Side-chain swaps in a minibinder against a YbjN domain-containing protein

The target was a YbjN domain-containing protein from Eubacteriales.

Target sequence: MFNIDSSIFMSKLTKFGIHAVPDNRKMKDNVCSFFFPKLYDELPDLIMNCVCDGNTDSILFALSVPITRTADIQIIQKLCCNLNAIGAMHTKIQDNLFASTALIDLSTVNYSSDTEASTYAASAVLKILVEFERNYAAAYQYATTGNIDYLR

Starting binder: SERRRKNREFRDKYLPQVREAIDLFKRGEITLREFRDDLKEIARSVARIGNKSQVELFLYAFLDVLADHGFGFRFFSENDGFFVELLDALRRQ

In silico complex, binder last:
Amino acid sequence: MFNIDSSIFMSKLTKFGIHAVPDNRKMKDNVCSFFFPKLYDELPDLIMNCVCDGNTDSILFALSVPITRTADIQIIQKLCCNLNAIGAMHTKIQDNLFASTALIDLSTVNYSSDTEASTYAASAVLKILVEFERNYAAAYQYATTGNIDYLR
Amino acid sequence: SERRRKNREFRDKYLPQVREAIDLFKRGEITLREFRDDLKEIARSVARIGNKSQVELFLYAFLDVLADHGFGFRFFSENDGFFVELLDALRRQ
């Protein structure tokens, strides 16, 4: 168990070119919460939430979009199955949302200090964002638009 | 703690190669394509040789070193080929 240093974490995200906003309503003992607005220009309303929990050495990511009524729900269901087979995030349909979560376990990384843990937490954010652009963005564009051309 | 020491030694074996590639690129001694190819070859070596925790520790340090030199999210998202070997290794573990 290490204490996540939010100042170091935010500084590293800035160096990565990632804008993060602290969610002060959810800050508590060794738990820091953030959201990431404007991560993807083609999905301007997409916000990713992140909870760094130093008590369990974990980072929880969560994002979702409403499914437009013109999207084929059977295609959405197939997208969830395909993404869950290959991607780092668990994706499902929940209450008309196309939703993805990931839990990153930092206890396996063998960091040696709070500074190193906070730095590697920021690297985990970068890893998830690259994963999103590579594997998830097209599915999210389909869910929000119903336009099958995003899946080709 | 011996596992932690071995994992740090693994990182320290390969991370200087990343710093060397950055230095050569910033001095103009290699092109952007050569820089990306060098990073990709380092990633392939790490992915082939390292176990899951060694690769993961290296990945996070790799991203930190590159970001410290100005190679942030846009660079990785536009040049994701050099991640592929490390990400694939993590999935195989």
């Amino acid at each position: 168990m290490f204490n996540i240093d939010s100042s170091i974490f935010m500084s590293k995200l800035t160096k990565f070119g990632i804008h993060a906003v602290p969610d002060n309503r959810k800050m508590k003992d060794n738990v820091c919460s953030f959201f990431f607005p404007k991560l993807y220009d083609e999905l301007p309303d997409l916000i990713m939430n992140c909870v760094c929990d130093g008590n369990t050495d974990s980072i929880l990511f969560a994002l979702s979009v409403p499914i437009t009524r013109t999207a084929d729900i059977q295609i959405i269901q197939k997208l969830c199955c395909n993404l869950n087979a290959i991607g780092a995030m668990h994706t499902k349909i929940q209450d008309n949302l196309f939703a993805s979560t990931a839990l990153i376990d930092l206890s396996t990384v063998n960091y040696s200090s709070d500074t190193e843990a906070s730095t590697y937490a920021a690297s985990a954010v970068l890893k998830i964002l690259v994963e999103f652009e590579r594997n998830y963005a097209a599915a999210y564009q389909y869910a929000t638009t119903g336009n099958i051309d995003y899946l080709r | 703690s011996e596992r932690r020491r071995k994992n740090r030694e693994f990182r320290d074996k390969y991370l200087p190669q990343v710093r060397e590639a950055i230095d050569l690129f910033k001095r103009g001694e290699i092109t952007l394509r050569e820089f990306r190819d060098d990073l990709k070859e380092i990633a392939r070596s790490v992915a082939r040789i390292g176990n899951k925790s060694q690769v993961e520790l290296f990945l996070y340090a790799f991203l930190d070193v590159l970001a410290d030199h100005g190679f942030g999210f846009r660079f990785f998202s536009e040049n994701d080929g050099f991640f592929v070997e490390l990400l694939d290794a993590l999935r195989r573990q």

Every verdict on binding, like every structure behind it, came from prediction rather than measurement.

(1) The swap E56S, in binder helix 3, was computed to be unfavorable. The glutamate had hydrogen-bonded to target T108 and rested against V109. With serine, the binder could not be placed reliably, so the new contacts were unknown. Serine may have been too short to span the same gap. The starting design remained the incumbent, the best design so far.

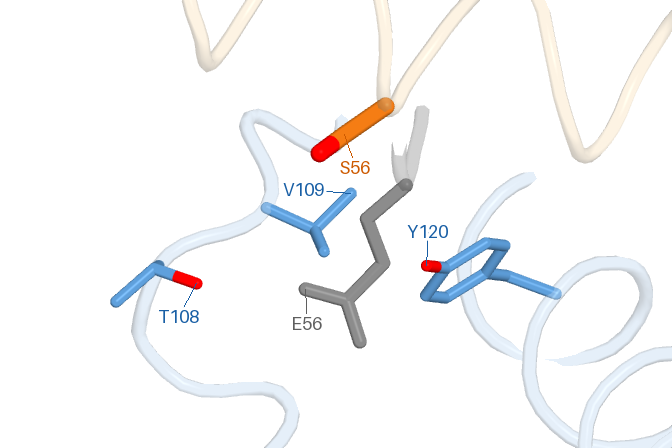
E56S beside target T108, V109 and Y120, with the old side chain in gray, the new one in orange and target residues in blue. These views use one predicted model apiece and draw its polar contacts as dashes; the discussion ignores those that don't recur across predictions.

(2) D68E, also in helix 3, left the modelled interaction about the same. The aspartate had formed salt bridges with target K12 and K15, whereas the longer glutamate only grazed K15. Elsewhere, binder Y60 gained a contact with target L106. Either that gain offset the loss, or the bridges contributed little, as is common for charge pairs exposed to water. The swap was not kept.

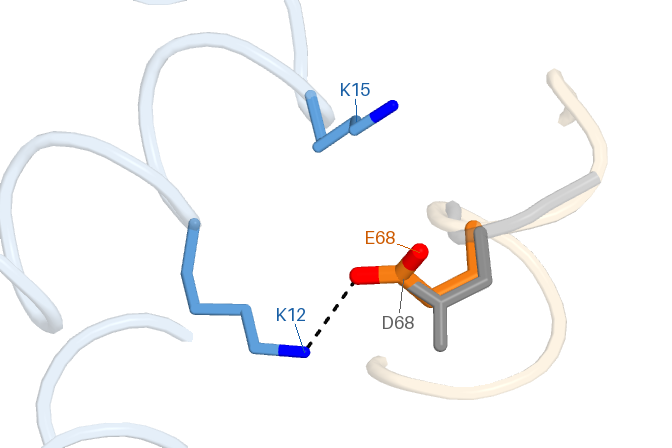
D68E with target K12 and K15.

(3) A variant pairing R4G in helix 1 with F73L in helix 4 came out ahead in the prediction. Glycine gave up most of the arginine's contact with target N110. At binder position 73, leucine preserved the backbone hydrogen bond to target F16 and the contacts with L126 and L129, while trading V130 for I18. A branched aliphatic side chain may have fitted this hydrophobic patch better than a ring, but neither swap was tested alone. Both entered the incumbent.

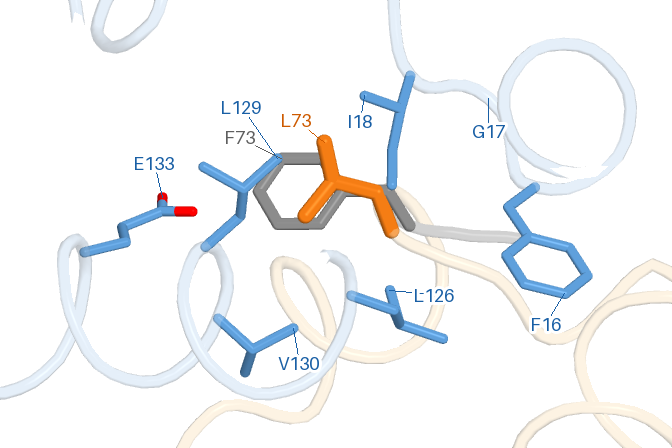
F73L among target F16, I18, L126, L129 and V130.

(4) A67W, in helix 3, was strongly disfavored by the calculation. The alanine's methyl group had sat against target F16, and the tryptophan variant yielded no trustworthy bound arrangement. There was probably too little room for a bulky indole ring, and the incumbent kept its alanine.

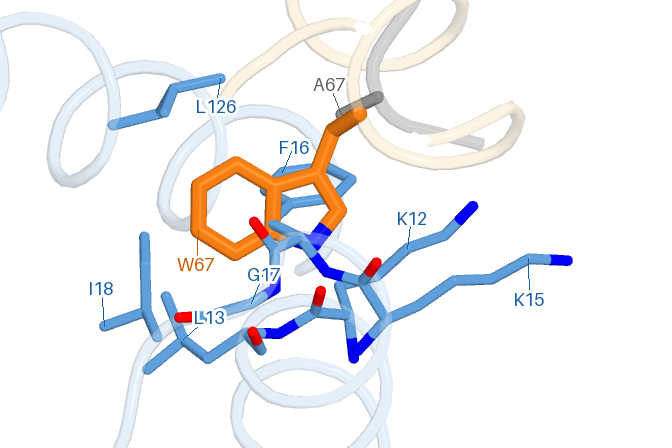
A67W laid onto the earlier design's pose, near target K15, F16 and I18.

(5) With R11N in helix 1 and A61E and D64Q in helix 3, the modelled interaction got weaker. Binder R11 had made a salt bridge to target E116 and a hydrogen bond to Y120, but asparagine found no lasting partner. Binder E61 still touched target Y120 and added a hydrogen bond to it. Binder Q64 stayed against target T119, exchanging the salt bridge with K12 for a hydrogen bond to S123. The new hydrogen bonds apparently did not repay the lost charge pairs, although no single swap could be blamed. The variant was dropped.

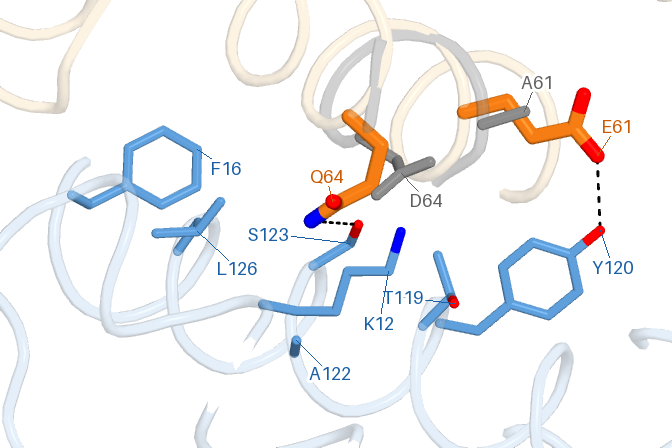
D64Q and A61E with target K12, T119, Y120 and S123.

(6) A61L, alone in helix 3, was expected to hurt. Alanine had nestled against target Y120, while leucine held no steady contact. Binder R11 also lost its hydrogen bond to that tyrosine, and binder F76 and L87 parted from target L126 and K127, respectively. Such scattered losses suggested that the larger side chain had nudged the binder out of position. The incumbent stood.

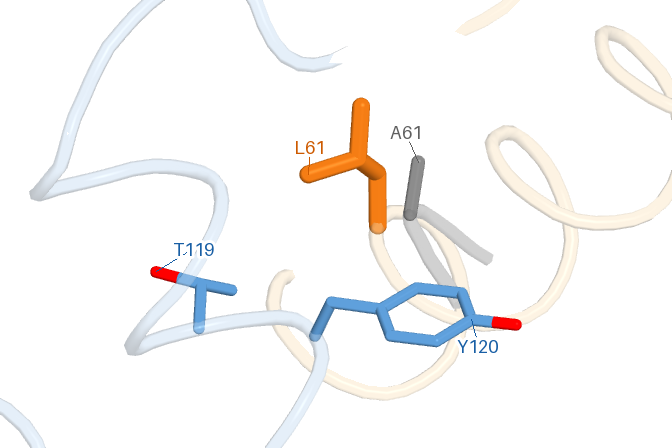
A61L next to target T119 and Y120.

(7) The variant combining L57W and Y60K in helix 3 with G72A in a loop came out far behind in the prediction. Binder L57 and Y60 had both leaned on target V109 and Y120, with the binder's tyrosine also reaching S123 and A124. Binder G72 had only brushed target F16. The new complex was too uncertain to read. Adding bulk and a charge to a largely nonpolar contact was a plausible cause, as was restricting a flexible loop, but these could not be separated. None of the swaps was retained.

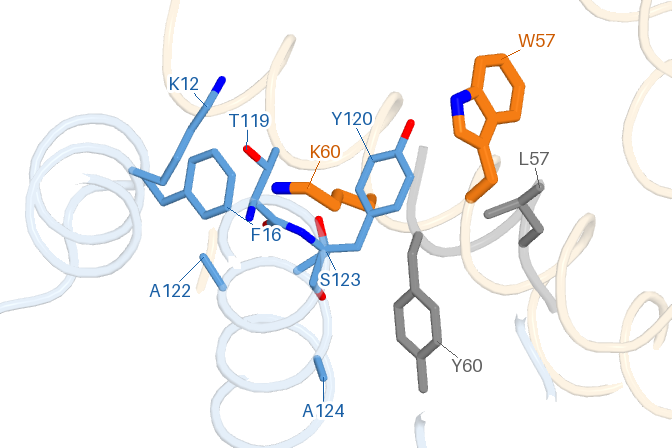
Y60K and L57W laid onto the earlier design's pose, with target Y120, S123 and A124.

(8) R8Y in helix 1, together with F83L and V84E in helix 5, was favored by the calculation. Where the arginine had simply touched target S112, tyrosine lay against Y111, S112 and E116 and hydrogen-bonded to the S112 backbone. Binder L83 kept the phenylalanine's contact with target V130 but not K127, and binder E84 added a salt bridge to target R134, which valine had merely touched. Binder F76 lost contact with target L126. The broad tyrosine ring and the new charge pair were both plausible contributors, though neither was isolated. This variant became the incumbent.

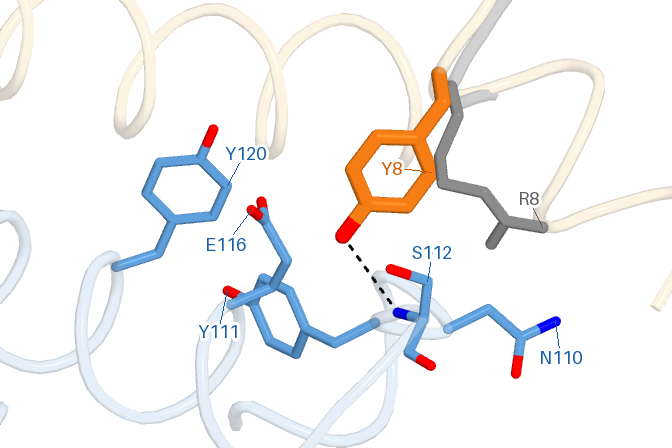
R8Y alongside target Y111, S112 and E116.

(9) L87Q, in helix 5, was computed to be roughly neutral. Glutamine lay against target K127 as leucine had, suggesting that this contact did not require a fully hydrophobic partner. Binder Y60 and L83 picked up contacts with target L106 and K127, respectively, without a clear predicted benefit. The incumbent was unchanged.

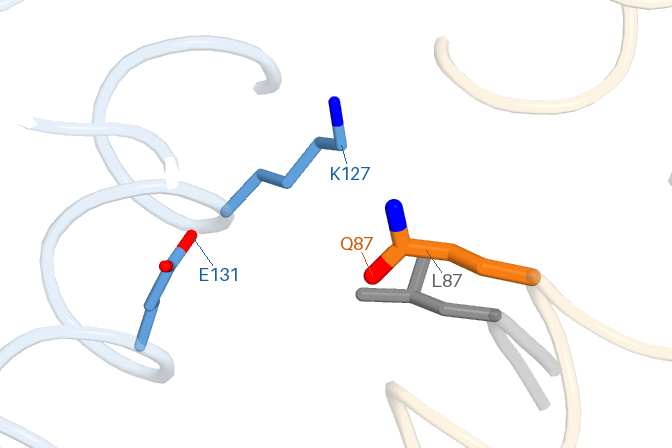
L87Q with target K127 and E131.

(10) After S77R in helix 4, the modelled interaction got stronger. Serine had offered target E133 a hydrogen bond. Arginine lay along that glutamate, formed a salt bridge with it and hydrogen-bonded to the backbone of target L39. Its reach and positive charge apparently outweighed a lost contact between binder L73 and target L129. The swap was carried forward.

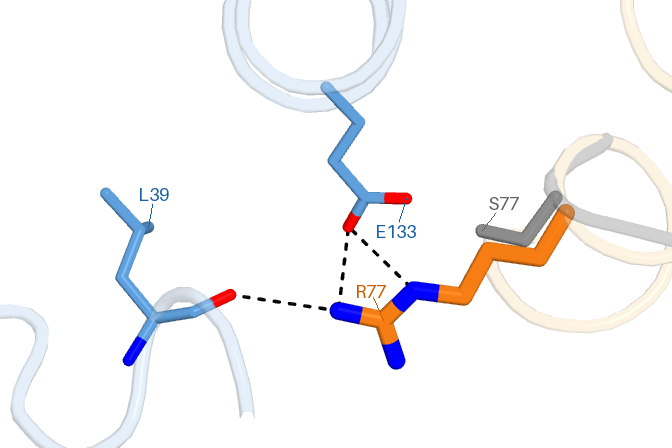
S77R with target L39 and E133.

(11) R11T, in helix 1, was expected to hurt badly. Threonine made no stable contact, forfeiting the salt bridge to target E116 and the hydrogen bond to Y120. Nearby, binder Y8 lost its contact with target Y111 and its hydrogen bond to the S112 backbone. Like asparagine earlier, a short neutral side chain seemed unable to replace the arginine, which may also have steadied its neighbor. The incumbent retained R11.

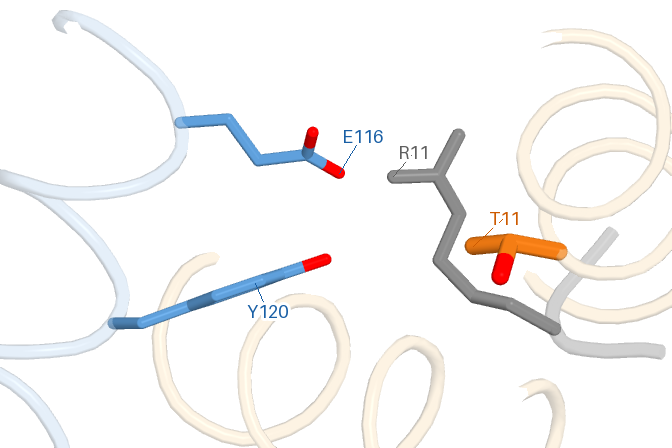
R11T near target E116 and Y120.

(12) The calculation favored A67G in helix 3. Alanine had rested on target F16, whereas glycine only skimmed K15 and F16. The contacts did not explain the gain, and glycine usually costs a helix some stability. One reading, consistent with the tryptophan result, was that even a methyl group crowded this spot. The glycine variant became the incumbent.

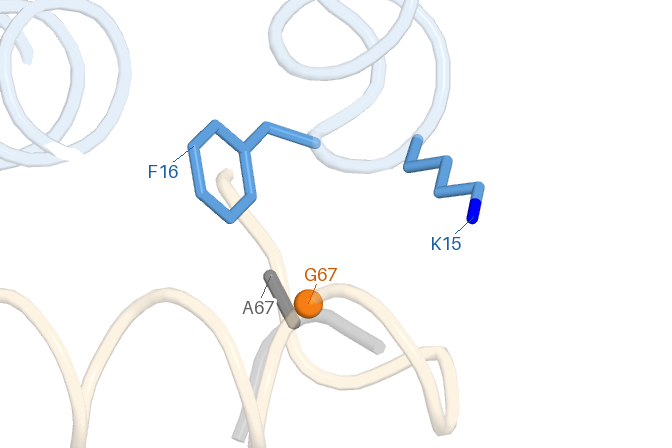
A67G beside target K15 and F16.

(13) Y60L, in helix 3, came out about level in the prediction. Leucine maintained the contacts with target Y120, S123 and A124, along with the backbone hydrogen bond to S123. It did not reach target L106, and binder L57 lost touch with target Y111. Nonpolar bulk thus appeared to matter more here than the aromatic ring itself. The incumbent kept its tyrosine.

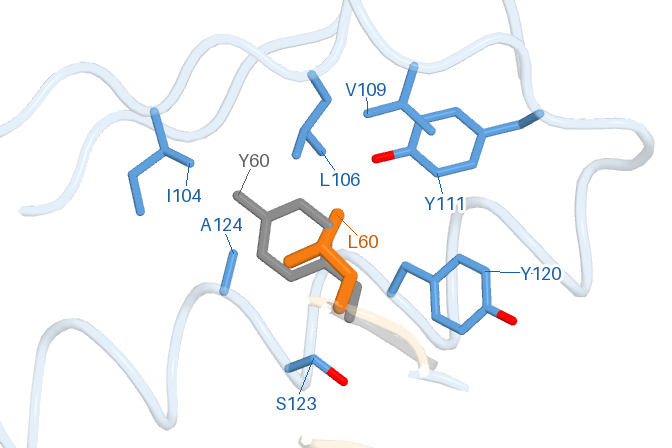
Y60L among target L106, Y120, S123 and A124.

(14) L83M, in helix 5, made little difference to the modelled interaction. Leucine had touched target K127 and V130, and methionine retained only V130. Either hydrophobic side chain seemed able to cover that valine, and the swap was not adopted.

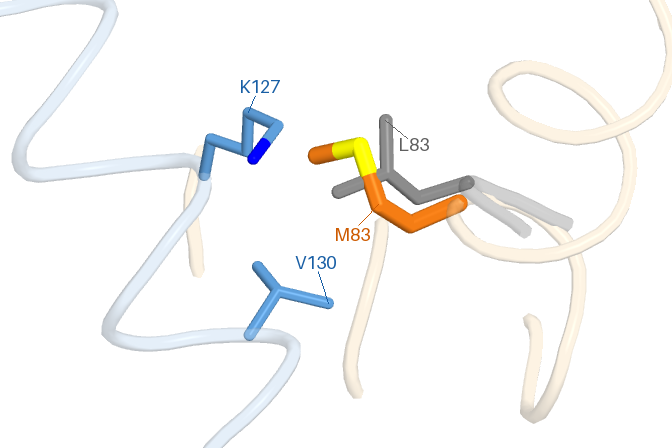
L83M with target K127 and V130.

(15) D68W in helix 3 and L87Y in helix 5 were together computed to be highly unfavorable. Binder D68 had paired with target K12 and K15, and binder L87 had rested on target K127. The variant could not be positioned with any certainty. Because D68E had shed the same salt bridges at no clear cost, aromatic bulk at one or both sites was a likelier cause than the lost bridges alone. The incumbent stood.

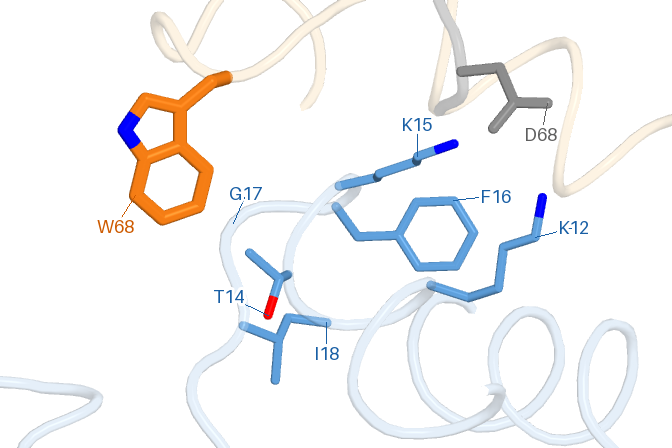
D68W laid onto the earlier design's pose, near target K12, K15 and F16.

The best design overall was variant 12, which carried R4G, R8Y, A67G, F73L, S77R, F83L and V84E. It came out far ahead of the starting design in the prediction, and its interface was modelled with confidence.

Final binder: SERGRKNYEFRDKYLPQVREAIDLFKRGEITLREFRDDLKEIARSVARIGNKSQVELFLYAFLDVLGDHGFGLRFFRENDGFLEELLDALRRQ

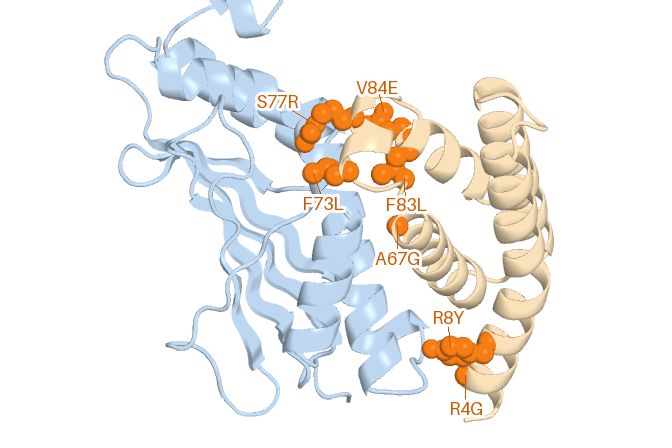
The whole final complex, with the target in pale blue, the binder in pale orange and side chains that differ from the start as orange spheres.

Against this target, the predictions favored a largely nonpolar center flanked by complementary charges. In the center, binder L57 and Y60 covered the surface around target Y120, with leucine serving about as well at position 60. Binder L73, F76 and L83 extended the hydrophobic contact over target I18, L126 and V130. On the flanks, the clearest evidence supported long, positive side chains at binder positions 11 and 77, facing target E116 and E133. The calculations also preferred glutamate to serine at binder position 56, opposite target T108. Binder Y8 near target S112, and the acidic binder residues D64 and E84 opposite target K12 and R134, belonged to the favored pattern, though they were tested only in combinations.

The predictions favored very small side chains at binder positions 61 and 67, with alanine facing target Y120 and glycine facing target F16. They tolerated modest swaps at binder positions 68, 83 and 87. They disfavored shortening binder R11 or E56 and enlarging positions 61 or 67, as well as the combinations that put tryptophan and lysine into the nonpolar center or large aromatic rings at positions 68 and 87.